# A minibinder interface on D-alanyl-D-alanine dipeptidase

A helical alanine, offering only a methyl group, lies amid the larger nonpolar and charged residues of this site on D-alanyl-D-alanine dipeptidase from Micromonosporaceae. A 63-residue minibinder is modelled against it through two helices, a strand and adjoining loops. All structures and binding outcomes here come from computation, and none has been measured.

Target sequence: MILLSDPRVAAVPSADDGDPLLDLRELPELWLDGRAADPAGAYARLRAGVVDRLLAAQRALPNGMRLLVVEGYRPYQAQLAIFTGYRDELRRRHPDWSPERLHRETTKFVSPVEVAPHSTGGAVDLTLCTDDGVELDLGTVIDATPEDSDDACFTDAPTISATARRHRQIMVDALGGAGMVNYPTEWWHWSYGDRYWALMTGAPHTRYGPVDLAAARSEPVPAER

Starting binder: MLTMKRVEDNIYKIEIGGLTARFDKDEKRFLSAKGYKRLMKALFFYFANRGRLDEFFDEFILR

A model of the two together, with the target as the first chain:
């Protein structure tokens, strides 16, 4: 199991080919859940190459199932806040953990900012639902922590129900078959073109680097000009 | 809309975007990890959209 804290992840050279961030609120072919919505629409933004792969994965799902996207792009400063707050809470719970263990355990749930996959537009949190919008059982809610779920949020957790196991395998087959990689401590987290994807696939560098959506948000929205 | 209402001593009830949490203002600590990412994001964007990110970090994050 390779965590985002592994120094090999940070060592992947960062490059960005300029692939645009699309807005899933304008793409009815992929269903977007509102639970992580933000007023800037960051949650709905994903690199075009990720959207292509999600569409391919959706075509590979069994009849009656759909991908349900929860969160795409996350600004660097939001990632920093989430990381810092969670690390500090783990420090309070485990005052005797070494700094190295604290960092490693934190990154099971929140990526460190220097390799933050969501801040590239290359990572997505998602689940499955039925054609009528009923979310399927994946064994935990999205964003269940390792401590609160007793590690049931890990993709290969042995403790989930047979139904949840089947649903996770459907996601793994569809998204993996579309060329995305899973973060193994978060069944919902999949990426393409970021550092984690590059390390796991043997790519020599990323396709996507960090991006500042705040600057992109101030541009005219393509459909409104 | 964000509301923060003191419920005891240094403990505040936060309501934002249909989310509810209890927050210790002295320790800058949410008293439950459930929905933590969504809550932190909602607070971040509330302040960012109003040009008040310095207040967000001062109020909710230990330095």
């Amino acid at each position: 199991m390779i965590l985002l804290s592994d120094p090999r992840v940070a060592a992947v050279p960062s490059a960005d080919d300029g692939d645009p961030l699309l807005d899933l609120r304008e793409l009815p072919e992929l269903w977007l859940d509102g639970r992580a919505a933000d007023p800037a629409g960051a949650y709905a933004r994903l690199r075009a190459g990720v959207v292509d792969r999600l569409l391919a994965a959706q075509r590979a799902l069994p009849n009656g199932m759909r991908l349900l996207v929860v969160e795409g792009y996350r600004p660097y400063q939001a990632q920093l806040a989430i990381f810092t707050g969670y690390r500090d809470e783990l420090r309070r719970r485990h005052p005797d953990w070494s700094p190295e263990r604290l960092h490693r355990e934190t990154t099971k749930f929140v990526s460190p900012v220097e390799v933050a996959p969501h801040s590239t537009g290359g990572a997505v949190d998602l689940t499955l639902c039925t054609d009528d919008g009923v979310e399927l059982d994946l064994g935990t809610v999205i964003d269940a922590t390792p401590e609160d779920s007793d590690d049931a949020c890990f993709t290969d957790a042995p403790t989930i129900s047979a139904t949840a196991r089947r649903h996770r395998q459907i996601m793994v087959d569809a998204l993996g078959g579309a060329g995305m990689v899973n973060y193994p401590t978060e069944w919902w987290h999949w990426s393409y073109g970021d550092r984690y994807w590059a390390l796991m696939t043997g790519a020599p560098h990323t396709r996507y680097g960090p991006v500042d959506l705040a600057a992109a948000r101030s541009e005219p929205v393509p459909a409104e000009r | 809309m964000l509301t923060m209402k003191r419920v005891e001593d240094n403990i505040y009830k936060i309501e934002i975007g249909g989310l509810t949490a209890r927050f210790d203002k002295d320790e800058k600590r949410f008293l439950s990890a459930k929905g933590y990412k969504r809550l932190m994001k909602a607070l971040f964007f509330y302040f960012a959209n109003r040009g008040r990110l310095d207040e967000f970090f001062d109020e909710f994050i230990l330095r």

Replacements are made in the running best, initially the starting binder. Residues belong to the binder unless assigned to the target.

## The first helix and its flanking positions

In trial 1, it seems that p.Glu27Leu and p.Lys37His together are strongly unfavorable to predicted binding. Loop residue Glu27 hydrogen bonds through its backbone to target Arg92. Lys37, in the first helix, forms salt bridges with target Asp143 and Glu186 and bonds to the backbone of target Phe109. The variant has no reliable pose, perhaps because a shorter, mostly neutral histidine cannot serve these acids.

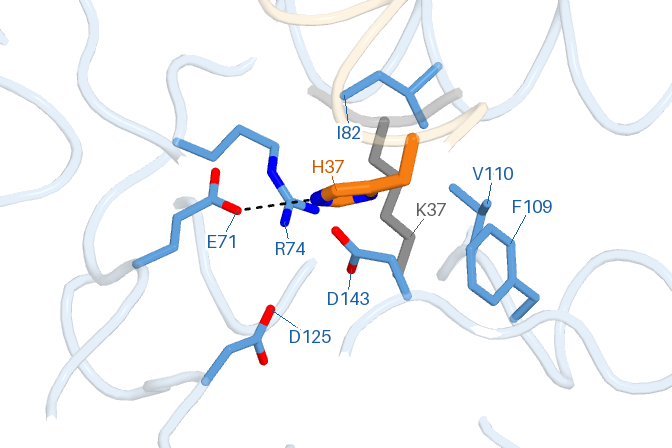
The p.Lys37His replacement near target Phe109 and Asp143, with the old side chain gray, the new one orange and target residues blue. Here and below, any dashes link polar atoms that lie close in one sampled model; the text goes by what most predictions agree on, which may be fewer bonds.

Swapping in p.Tyr36Arg and p.Phe45Leu in trial 2 is expected to leave a much weaker binder. At opposite ends of the helical face, Tyr36 rests on target Ile82, Gly85 and Tyr86, while Phe45 covers target Pro75 and the loop around target Pro39. Losing both broad rings may explain why the variant cannot be placed with confidence.

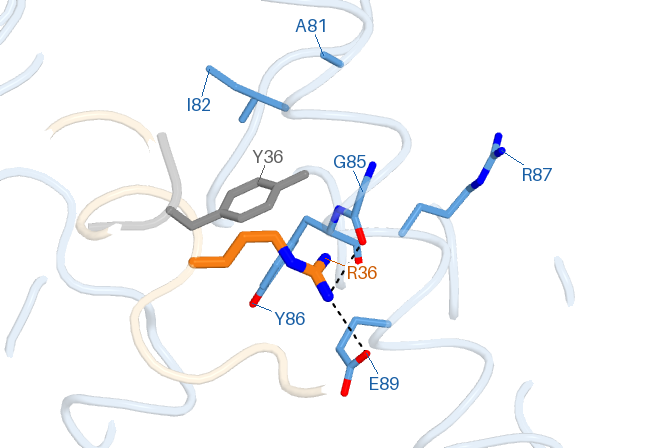
The p.Tyr36Arg replacement beside target Ile82, Gly85 and Tyr86.

The pairing of p.Arg29Asp and p.Phe45His in trial 3 is highly unfavorable for modelled binding. Arg29, on the fourth strand, forms a salt bridge with target Glu89, which aspartate would tend to repel. Histidine offers the target prolines a smaller, more polar ring. Either change could account for the lack of a convincing complex.

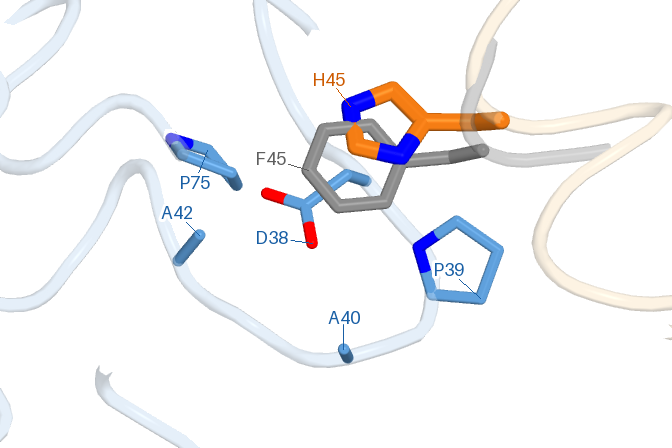
The p.Phe45His replacement among target Asp38, Pro39 and Pro75.

In trial 4, computed affinity following p.Met40Phe turns out far lower. Met40 lies mid-helix against target Ala81, the central alanine, and its replacement alone leaves the pose uncertain. This space probably accommodates a flexible chain more readily than a rigid ring, although both are hydrophobic.

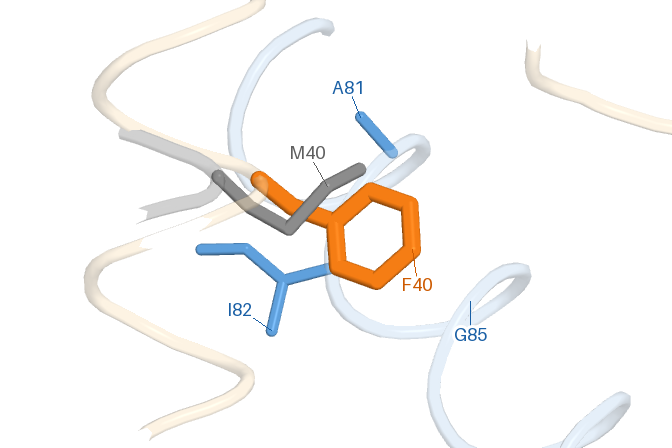
The p.Met40Phe replacement facing target Ala81, Ile82 and Gly85.

If p.Lys28Arg and p.Phe44Leu are made, as in trial 5, predicted binding goes down sharply. Strand residue Lys28 only grazes target Arg92, whereas Phe44, in the first helix, lies across target Pro75, Gln77 and Ala78. No dependable pose emerges. Since arginine preserves the charge, the lost ring is the likelier cause, though it is not tested alone.

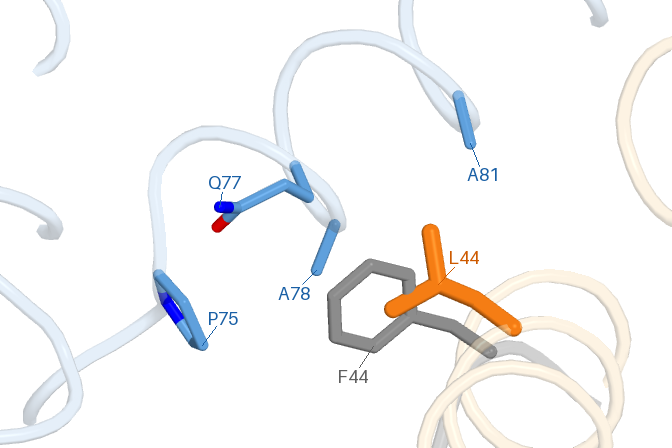
The p.Phe44Leu replacement beside target Pro75, Gln77 and Ala78.

The trial 6 variant, p.Ala33Tyr with p.Phe44Tyr, has higher predicted affinity than the running best. Tyr44 keeps the packing on target Pro75, Gln77 and Ala78, and loop residue Tyr33, like the alanine before it, merely brushes target Arg93. Elsewhere, Leu62 comes to rest on target Asp88. These contacts do not clearly explain the gain or assign it to either tyrosine. Both are carried forward.

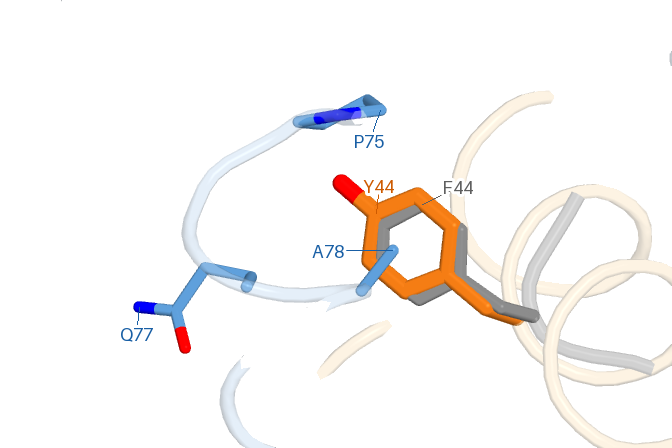
The p.Phe44Tyr replacement beside target Pro75, Gln77 and Ala78.

In trial 7, it seems that p.Lys37Trp and p.Tyr44Trp, placed in the running best, are very unfavorable to modelled binding. Tryptophan cannot reproduce the salt bridges from Lys37 to target Asp143 and Glu186, and at position 44 its double ring may be too large for the surface around target Ala78. The variant finds no well-defined position on the target.

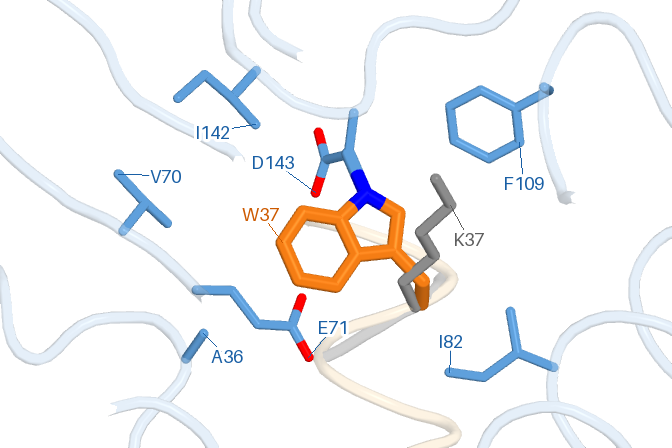
The p.Lys37Trp replacement among target Glu71, Phe109 and Asp143.

## The strand edge and the helical faces

Swapping in p.Arg29Val in trial 8 leaves a binder predicted to be much weaker. Valine touches target Asp88 but gives up the salt bridge to target Glu89 and the packing on target Arg92. The Glu27 hydrogen bond and the Leu62 contact also disappear. This single replacement suggests that arginine's reach and charge outweigh any repulsion from target Arg92.

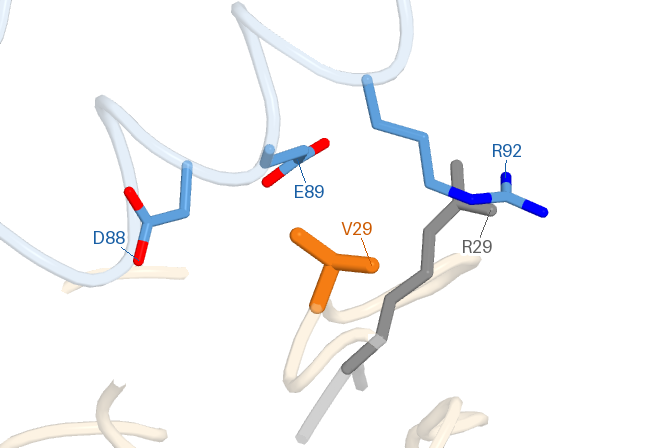
The p.Arg29Val replacement near target Asp88, Glu89 and Arg92.

In trial 9, p.Phe45Arg is strongly unfavorable for predicted binding. Phe45 lies against target Asp38, Pro39, Ala40 and Pro75, and with arginine there the model settles on no trustworthy arrangement. Despite its aspartate, the patch appears to prefer a flat nonpolar ring, consistent with the earlier leucine and histidine variants.

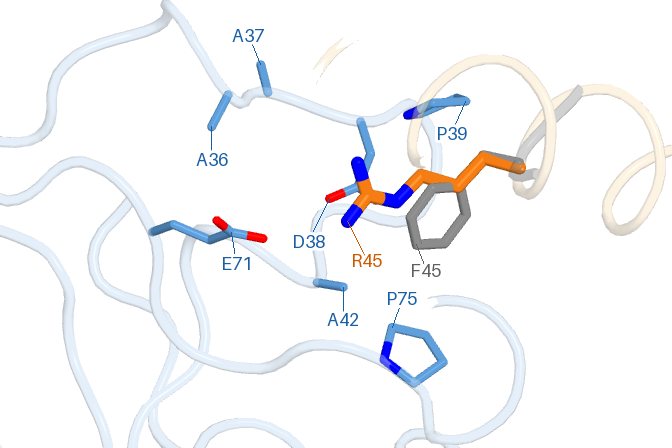
The p.Phe45Arg replacement, laid onto the earlier design's pose, near target Asp38, Pro39 and Pro75.

In trial 10, computed affinity following p.Ile61Tyr and p.Leu62Glu turns out lower. In the second helix, Tyr61 retains isoleucine's packing on target Ala81 and Thr84 and adds a hydrogen bond to that alanine's backbone. In the following loop, Glu62 loses leucine's contact with target Asp88, plausibly through charge repulsion. The Glu27 bond and packing by Arg38 and Met40 also lapse, so the added bond may come at the cost of the wider fit.

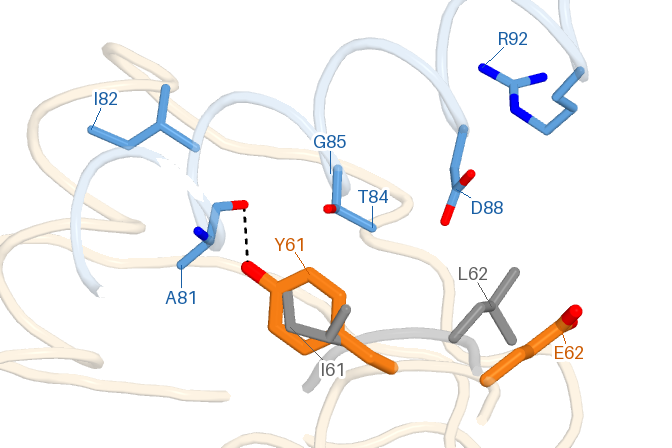
The p.Ile61Tyr and p.Leu62Glu replacements along target Ala81, Thr84 and Asp88.

If p.Arg38Glu and p.Phe57Ile are made, as in trial 11, modelled binding falls steeply. Arg38, in the first helix, lies against target Arg35 and bonds to its backbone, while Phe57, in the second, covers target Leu80 and Ala81. The new pose is unresolved. Glutamate might seem suited to a nearby arginine, but it cannot donate a hydrogen bond to a backbone carbonyl, and isoleucine offers less surface than phenylalanine.

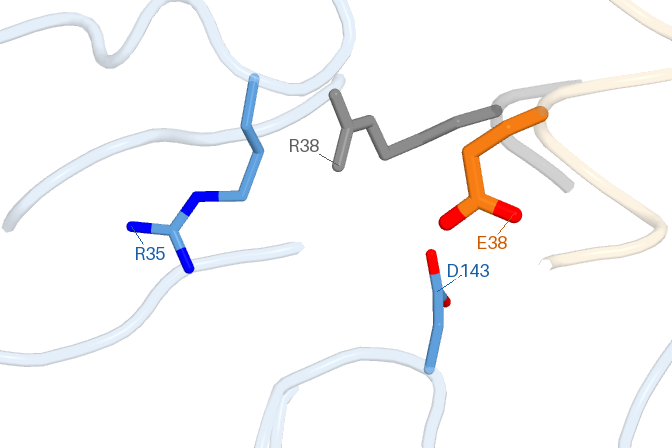
The p.Arg38Glu replacement with target Arg35 and Asp143.

The trial 12 variant, p.Glu27Trp with p.Lys28Asp, has far lower predicted affinity than the running best. In that design, both original residues bond through their backbones to target Arg92, whereas neither newcomer keeps a stable contact. Arg29 also loses its salt bridge, although Tyr36 gains a bond to the backbone of target Gly85. The replacements probably shift this edge, so even backbone contacts may depend on side chains.

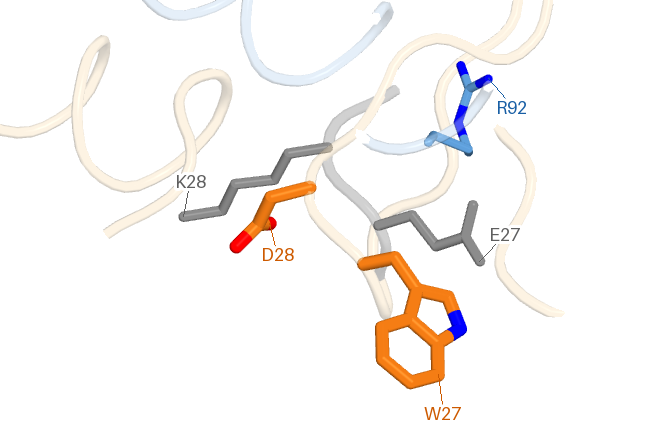
The p.Glu27Trp and p.Lys28Asp replacements near target Arg92.

In trial 13, it seems that p.Lys28Trp and p.Tyr44Ile are severely unfavorable to computed binding. With no credible pose, neither the bond to target Arg92 nor the packing around target Pro75 can be traced. Isoleucine is branched near the backbone and lacks a flat face, so it may suit position 44 poorly. As with leucine, however, an accompanying change at position 28 clouds the inference.

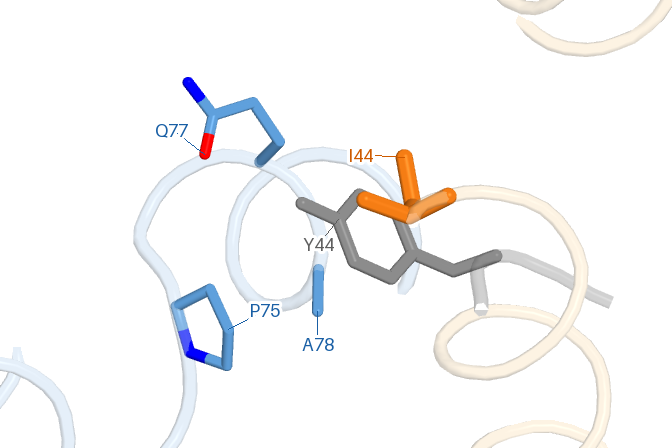
The p.Tyr44Ile replacement beside target Pro75, Gln77 and Ala78.

## The approach from the strand to the first helix

Swapping in p.Gly35Asn in trial 14 is expected to give a stronger binder. Gly35, in the loop just before the helix, has no lasting target contact. Asparagine reaches target Asp143, lying against it and forming a hydrogen bond. Further engaging an acid already paired with Lys37 probably explains the gain, even though Leu62 leaves target Asp88. Asn35 joins the running best.

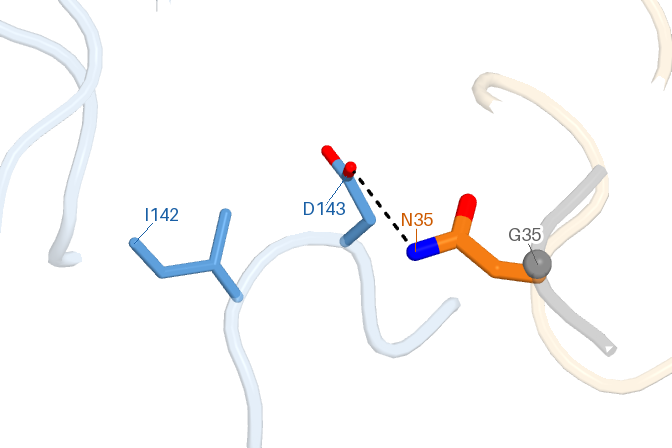
The p.Gly35Asn replacement near target Ile142 and Asp143.

In trial 15, p.Phe30Trp with p.Arg38Asn is favorable for predicted binding. Strand position 30 makes no persistent target contact with either ring. Asn38 preserves the bond to the backbone of target Arg35, shifts its packing to target Ala36 and removes a close approach of positive charges. Met40 additionally reaches target Ile82. A neutral donor may thus suit position 38 better than arginine or glutamate, although Trp30 could contribute through the fold. Both replacements are retained.

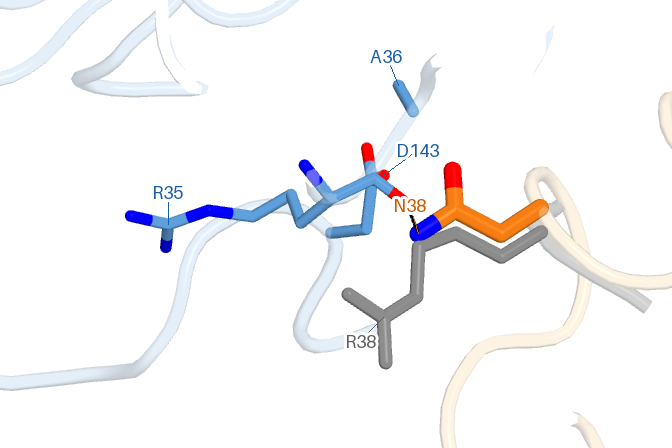
The p.Arg38Asn replacement beside target Arg35 and Ala36.

In trial 16, modelled affinity following p.Arg29Leu and p.Ala48Glu turns out lower. Leucine still rests on target Glu89 and Arg92 but cannot form the salt bridge, and new contacts between Tyr33 and that glutamate apparently do not compensate. Position 48, in the first helix, has no steady hold on the target before or after. The result agrees with the valine trial, though an effect of Glu48 cannot be excluded.

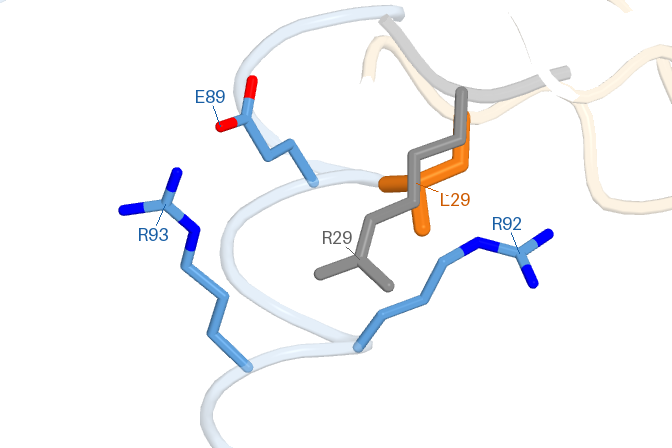
The p.Arg29Leu replacement near target Glu89, Arg92 and Arg93.

## The assembled interface

The overall best is the trial 15 design, carrying p.Phe30Trp, p.Ala33Tyr, p.Gly35Asn, p.Arg38Asn and p.Phe44Tyr. It is predicted to bind far better than the starting binder, with a confidently modelled interface.

Final binder: MLTMKRVEDNIYKIEIGGLTARFDKDEKRWLSYKNYKNLMKALYFYFANRGRLDEFFDEFILR

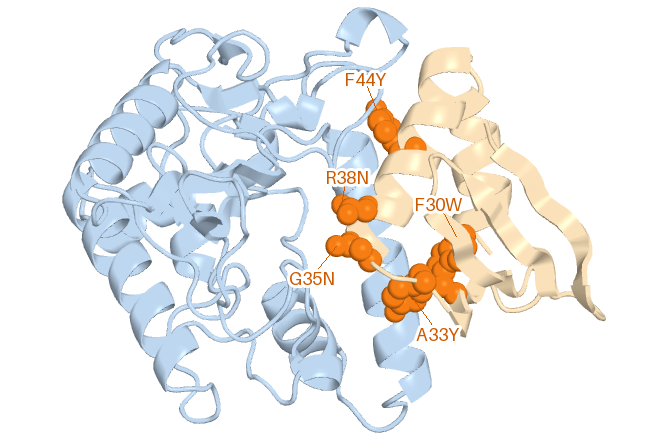
The whole final complex, with the target pale blue, the binder pale orange and side chains that differ from the start as orange spheres.

The predictions favor a binder that answers the target's acids with positive charges and hydrogen bond donors: Arg29 for target Glu89, Lys37 for target Asp143 and Glu186, and Asn35 for that same aspartate. Lys41, never varied, pairs with target Glu71. A neutral donor appears suitable at position 38.

For packing, they favor single aromatic rings at positions 36, 44 and 45, with flexible Met40 joining Phe56, Phe57 and Ile61 around target Ala81. Single replacements argue most directly against valine at 29, phenylalanine at 40 and arginine at 45. Paired replacements more tentatively discourage rings at 37, aliphatic side chains or tryptophan at 44, and acids at 28, 29, 38 and 62.